# A nanobody against methionine–tRNA ligase, variant by variant

Target, methionine–tRNA ligase: MENNSAAAPSTTTEPTEVSAASSPVEEKTTITFDDFVKVELVVGQILEAEAVAGSEKLLKLRVDLGAERGERQILAGIAKHYPADEVIGRKIVVVANLKPRKMMGMLSEGMLLAASNSAGGLELINPGTTPAPGTRVS

Starting nanobody: EVQLVESGGGLVQPGGSLTLSCAASGFTSPIEFFAWYRQAPGKKRELVAVINDDGRTDYMDSVKGRFTISRDNAKNSVYLQMNSLRAEDTAVYYCAANDEDIEEFSWGQGTLVTVSS

Predicted starting complex, target first:
Amino acid sequence: MENNSAAAPSTTTEPTEVSAASSPVEEKTTITFDDFVKVELVVGQILEAEAVAGSEKLLKLRVDLGAERGERQILAGIAKHYPADEVIGRKIVVVANLKPRKMMGMLSEGMLLAASNSAGGLELINPGTTPAPGTRVS
Amino acid sequence: EVQLVESGGGLVQPGGSLTLSCAASGFTSPIEFFAWYRQAPGKKRELVAVINDDGRTDYMDSVKGRFTISRDNAKNSVYLQMNSLRAEDTAVYYCAANDEDIEEFSWGQGTLVTVSS
């Protein structure tokens, strides 16, 4: 039986920014093409947008996903970078096959894609002006 | 098996009122969201109104002030009171619901609302 004193824990405190399910060093695994095709990415167009009471981060969006998927409500954490009135009319890229979920007590039926830049900003992924809502992105 | 059964659709004159009802059965957990969607011929399905388990509601802009969604948890039922109806409200209205264990919406078969003089 080895004593525990030989492995005495270091008193050095590592900065851990993520709690719960994360470990300090974790590498994402490679996925297959079959895994990727499970995700439906489509062009959406924002029809309506408004701030969410009680949240500084969320906008509530009504998004046109084309004739097959219709219009959906999507909550997006972009309010600190985009005023609600600036996003109306924009085309975006949406993950269209996420299960509906509750966010701040409200229904969300998808997720838009955005890129974080090195200056701490955030930009919506722009599919261009030509693709119609509902166009598949691959 | 989950089932959602709509009722209350019909023909009504512009400016009239209807109440849609939807009874849910087969859910094993409390229902989180009830929603009403509609689809007119040749148009996209659109979210009309939604109500969560805390009673919070949301509406599409064109129906705000005219339509009211409500729920009765004891009966696992949702209602849509539609007032000041317009020709543009003509559509098949679908009930949808989920619970915390089955996060995808289950859908009813729809009930037709026709607003015509």

The site combines a charged patch, including target K60, D64 and E71, with a stretch from K99 to E109 that mixes lysines with nonpolar P100, M106 and L107. The nanobody meets it with both CDR loops and framework.

All structures and binding effects here are computed, and none is measured. Numbering is sequential along each chain and follows no antibody scheme. Every change is in the binder, and each variant is compared with the reference, the best design so far.

## 1. F33Q

In CDR1, F33 rests against target K102, M106 and L107. Glutamine here is predicted to be very harmful. No reliable pose emerges, perhaps because a polar amide cannot replace the ring's nonpolar surface.

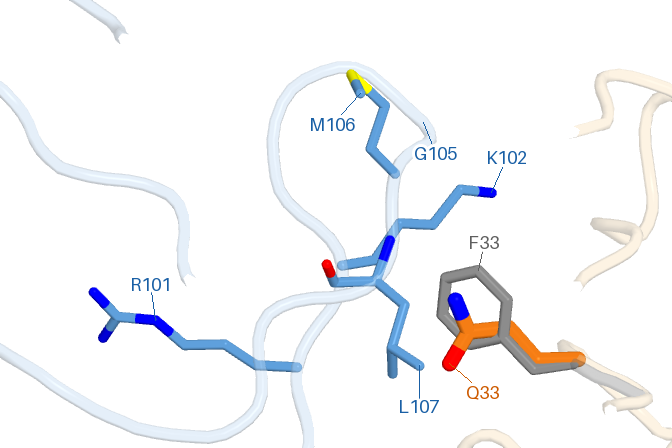
F33Q is overlaid on the reference pose, with the old side chain gray, the new orange, and target R101, K102, G105, M106 and L107 blue. Here and below, any dashes link polar atoms that lie close in one sampled model; the text counts only contacts that most of the models share.

## 2. F33E

The same ring, lying on target K102, M106 and L107, becomes glutamate. The predicted effect is very harmful, and the binder's placement is uncertain. Any attraction to the lysine apparently cannot repay the lost packing.

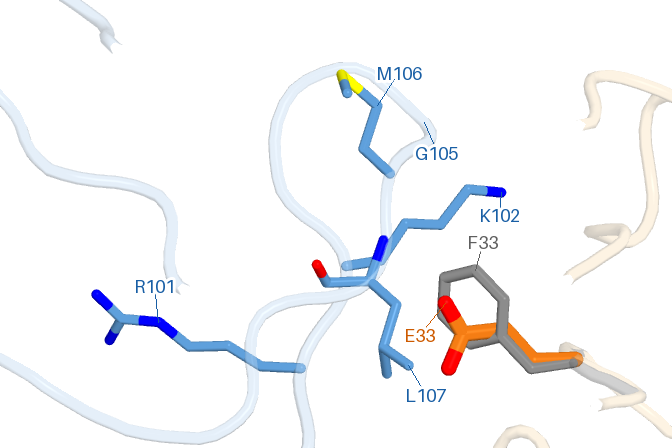
F33E is overlaid on the reference pose near target K102, M106 and L107.

## 3. D54W

D54 in CDR2 forms a salt bridge with target K102. Tryptophan is predicted to be strongly harmful, leaving no dependable pose. Lost charge, added bulk or both could be responsible.

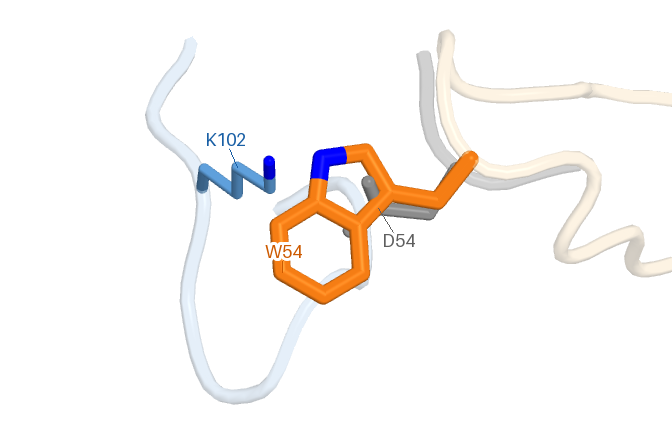
D54W is overlaid on the reference pose beside target K102.

## 4. R56Q, D58S and F105W

Binder R56 hydrogen-bonds to the target's M104 backbone and touches M106. Binder D58 pairs with target K60, while F105 covers target P100 and L107. Together the changes are predicted to be very harmful. The pose is unresolved, and no single change can be blamed.

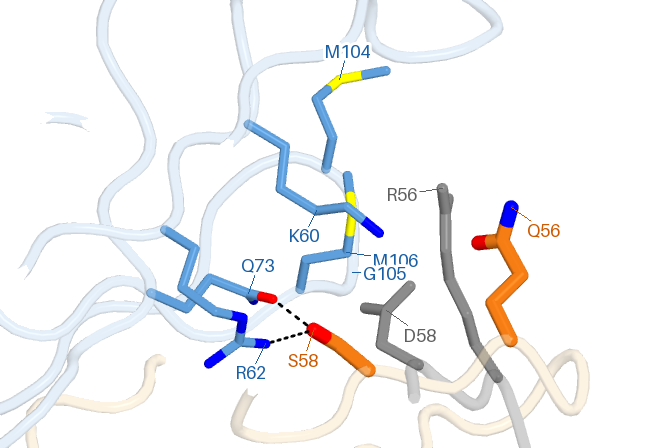
D58S and R56Q appear with target K60, Q73, M104 and M106.

## 5. E103V

E103 in CDR3 only grazes target K99 and P100. Valine is predicted to be helpful, and this variant becomes the reference. V103 stays just as peripheral, although binder K44 gains contact with target E71. The local contacts do not explain the improvement.

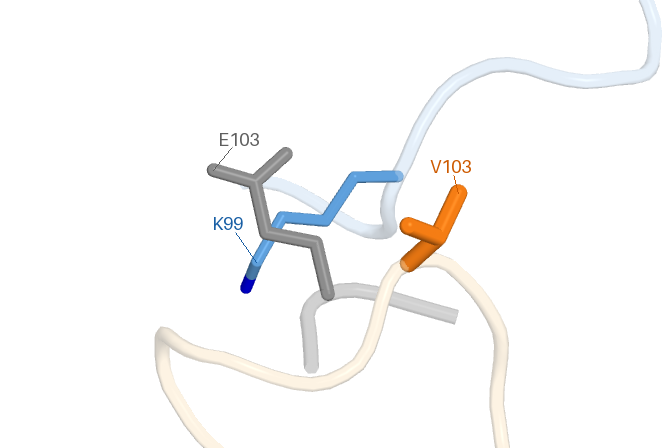
E103V appears near target K99, with the old binder laid onto the new pose.

## 6. D53W, D58N and E100W

Binder D53 and D58 form salt bridges with target K102 and K60 respectively, and E100 brushes target K99. This combination is predicted to be severely harmful. It yields no trustworthy pose, plausibly because both aspartates lose their charge.

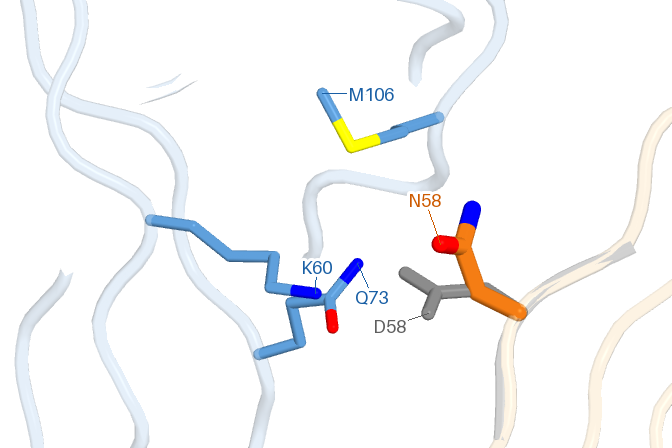
D58N is overlaid on the reference pose near target K60, Q73 and M106.

## 7. D58T

Here D58, the partner of target K60, changes alone. The prediction is that threonine is very harmful. It makes only glancing contact with target K60, Q73 and M106, suggesting that a neutral hydroxyl cannot stand in for the carboxylate.

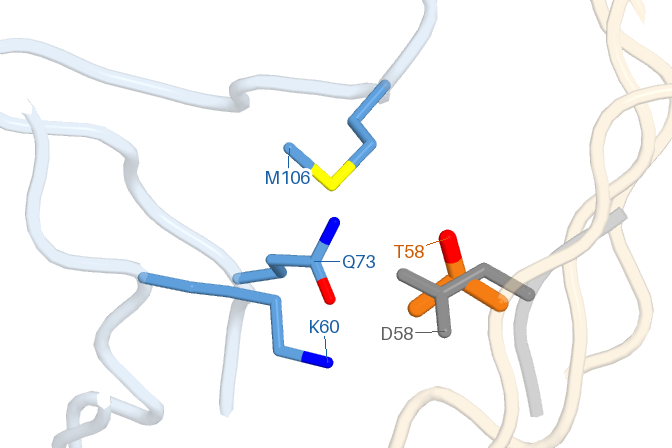
D58T appears with target K60, Q73 and M106.

## 8. D53S

D53 shares target K102 with its binder neighbour D54. Serine is predicted to be very harmful. It scarcely reaches the lysine, and binder F105 loses its packing against target P100. Binder E32 gains a salt bridge to K102, but apparently cannot make up for the one lost.

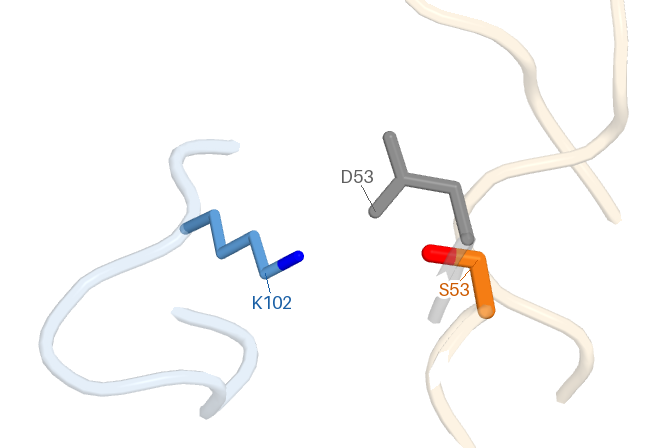
D53S appears beside target K102.

## 9. D53Y, R56I and D99E

Binder D53 pairs with target K102, R56 contacts target M104 and G105, and D99 skims target K99. Changing all three is predicted to be strongly harmful, with no clear pose. Given variant 8, losing D53 may be reason enough.

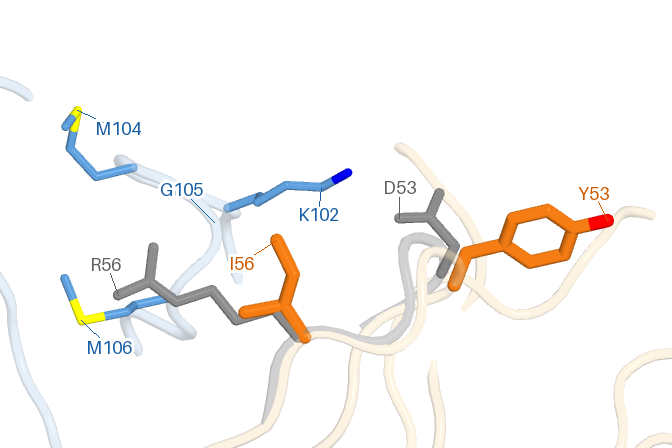
R56I and D53Y are overlaid on the reference pose near target K102, M104, G105 and M106.

## 10. F33Q, R56N and D58E

Binder F33 sits among target R101, K102, M106 and L107, R56 meets target M104 and G105, and D58 pairs with target K60. The predicted result is very harmful, and no pose is reliable. F33Q was damaging alone, so we learn little about the other two changes.

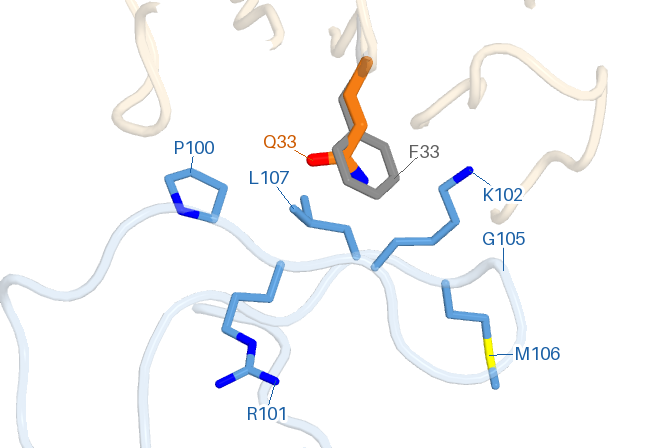
F33Q is overlaid on the reference pose among target R101, K102, M106 and L107.

## 11. I102T

I102 in CDR3 has no consistent target contact. The change to threonine is predicted to be helpful and joins V103 in the reference. T102 just brushes target K99, too little to explain the gain, though a more polar side chain may suit a position at the interface's edge.

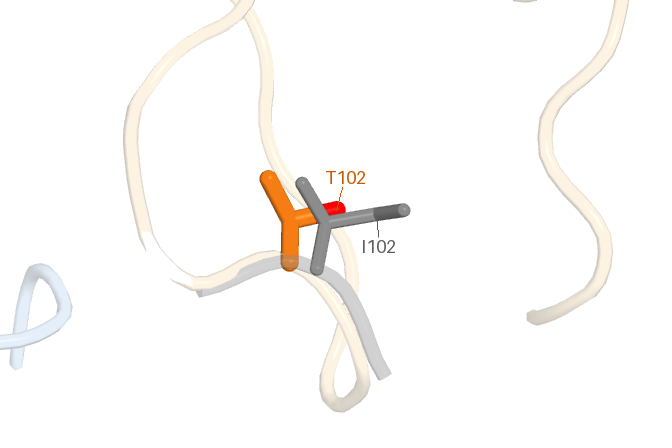
I102T is shown with no target residue close enough to draw.

## 12. F33L

Leucine replaces the ring nestled against target R101, K102, M106 and L107. This is predicted to be very harmful, and the binder cannot be placed with confidence. Hydrophobicity alone seems insufficient: the site probably needs phenylalanine's size and flat face.

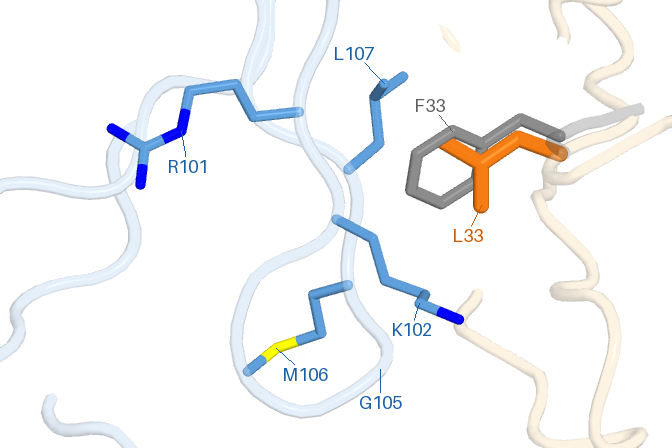
F33L appears among target R101, K102, M106 and L107.

## 13. R56G

R56 hydrogen-bonds to the target's M104 backbone and lies against G105. Removing its side chain is predicted to be harmless but no real gain, so the reference stays. Glycine makes no lasting contact, while binder L47 and N52 gain packing against target L107 and K102 respectively, which may offset the loss.

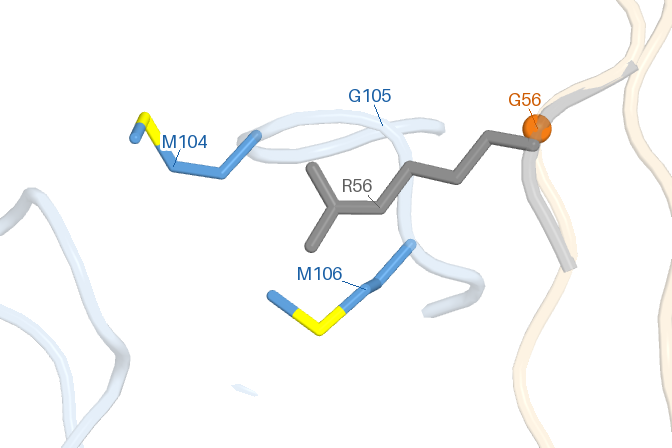
R56G appears beside target M104, G105 and M106.

## 14. V50A, R56I and V103A

Binder V50 touches target L107, R56 contacts target M104 and G105, and V103 grazes target K99 and P100. As a set these changes are predicted to be helpful, and all enter the reference.

A50 still meets target L107, I56 keeps the contact with target G105 without the hydrogen bond, and A103 remains peripheral. Binder L47, N52 and D58 gain packing against target L107, K102 and M106 respectively. Smaller side chains may let the surfaces settle closer, but no one change can take the credit.

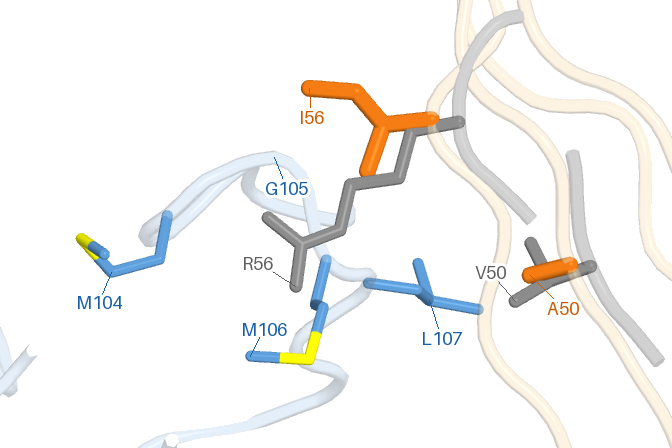
R56I and V50A appear with target M104, G105, M106 and L107.

## 15. F105Y

F105 in CDR3 lies against target P100, L107 and E109. Tyrosine is predicted to be harmful and is not kept. It retains all three contacts, and binder K44 gains one with target G70, so the contacts leave the loss unexplained. The added hydroxyl may be poorly accommodated.

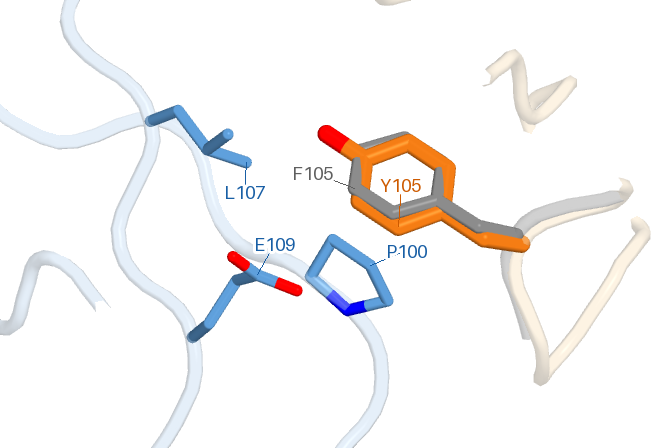
F105Y appears with target P100, L107 and E109.

## 16. F33E, T57I and A103V

Binder F33 contacts target R101, K102, M106 and L107, T57 has no stable partner, and A103 skims target K99 and P100. The trio is predicted to be very harmful. In an altered pose, E33 touches target K102 and M103 and hydrogen-bonds to the M104 and G105 backbone. Binder V103 meets target M106, while I57 remains unengaged. Losing the ring is the likeliest cause, as variant 2 suggests.

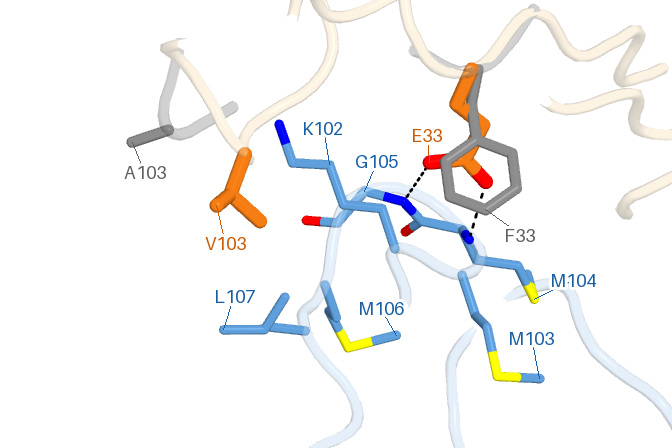
F33E and A103V appear near target K102 through L107, with the old binder laid onto the new pose.

## 17. D58F

D58 now forms a salt bridge with target K60, hydrogen-bonds to Q73 and touches M106. Phenylalanine here is predicted to be severely harmful, and no convincing pose remains. A ring can supply neither polar interaction and may also crowd the site.

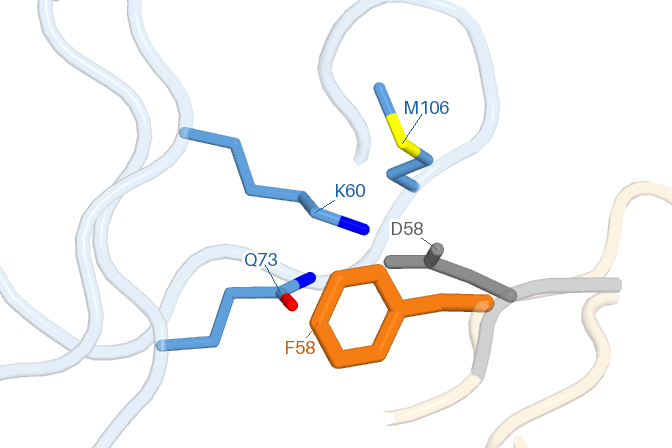
D58F is overlaid on the reference pose near target K60, Q73 and M106.

## 18. A103V

A103 lightly touches target K99 and P100. Restoring valine is predicted to be harmless, ranking about level, and the reference keeps alanine. Valine only brushes target N97 through P100. The gain in variant 14 therefore probably comes from binder position 50, 56 or both.

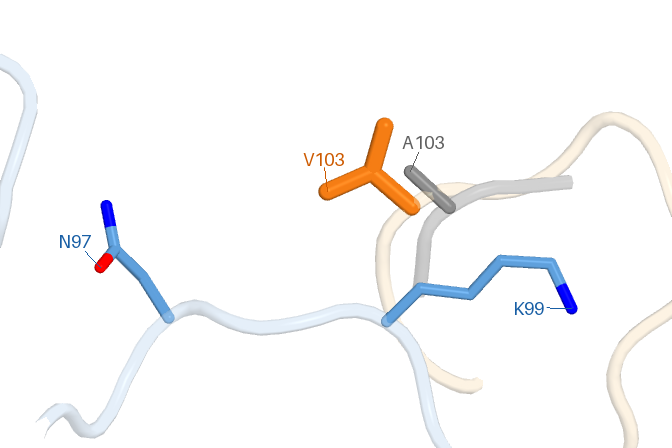
A103V appears near target N97 and K99.

## What this target wants from a binder

The best design is variant 14, which carries V50A, R56I, I102T and E103A relative to the start. It is predicted to bind far better than the start, with a confidently modelled interface.

Final nanobody: EVQLVESGGGLVQPGGSLTLSCAASGFTSPIEFFAWYRQAPGKKRELVAAINDDGITDYMDSVKGRFTISRDNAKNSVYLQMNSLRAEDTAVYYCAANDEDTAEFSWGQGTLVTVSS

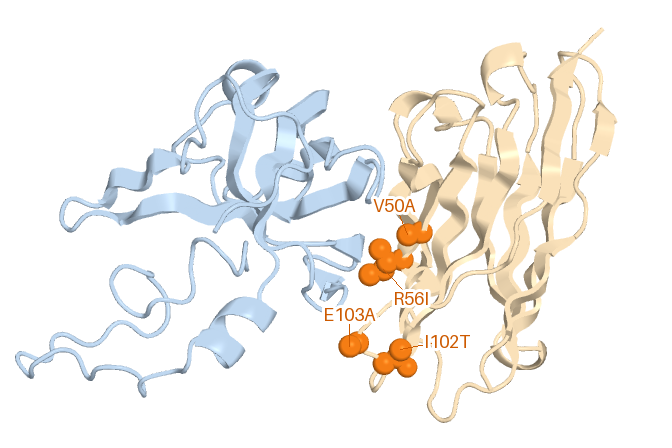
The final complex shows the target in pale blue and the binder in pale orange, with side chains that differ from the start as orange spheres.

The predictions favor a nonpolar core flanked by acids. Binder position 33 wants phenylalanine against target R101, K102, M106 and L107, and position 105 prefers phenylalanine to tyrosine against target P100, L107 and E109. Aspartates at binder 53 and 54 hold target K102, and another at 58 holds target K60. Framework Y37, K44 and R45 add polar contacts, though no variant tests them.

Around this core there is more freedom. The predictions favor binder A50 together with I56, threonine over isoleucine at 102, and alanine or valine over glutamate at 103. They argue against replacing the ring at 33, even with leucine, and against trading any of the three aspartates for a neutral or bulky side chain.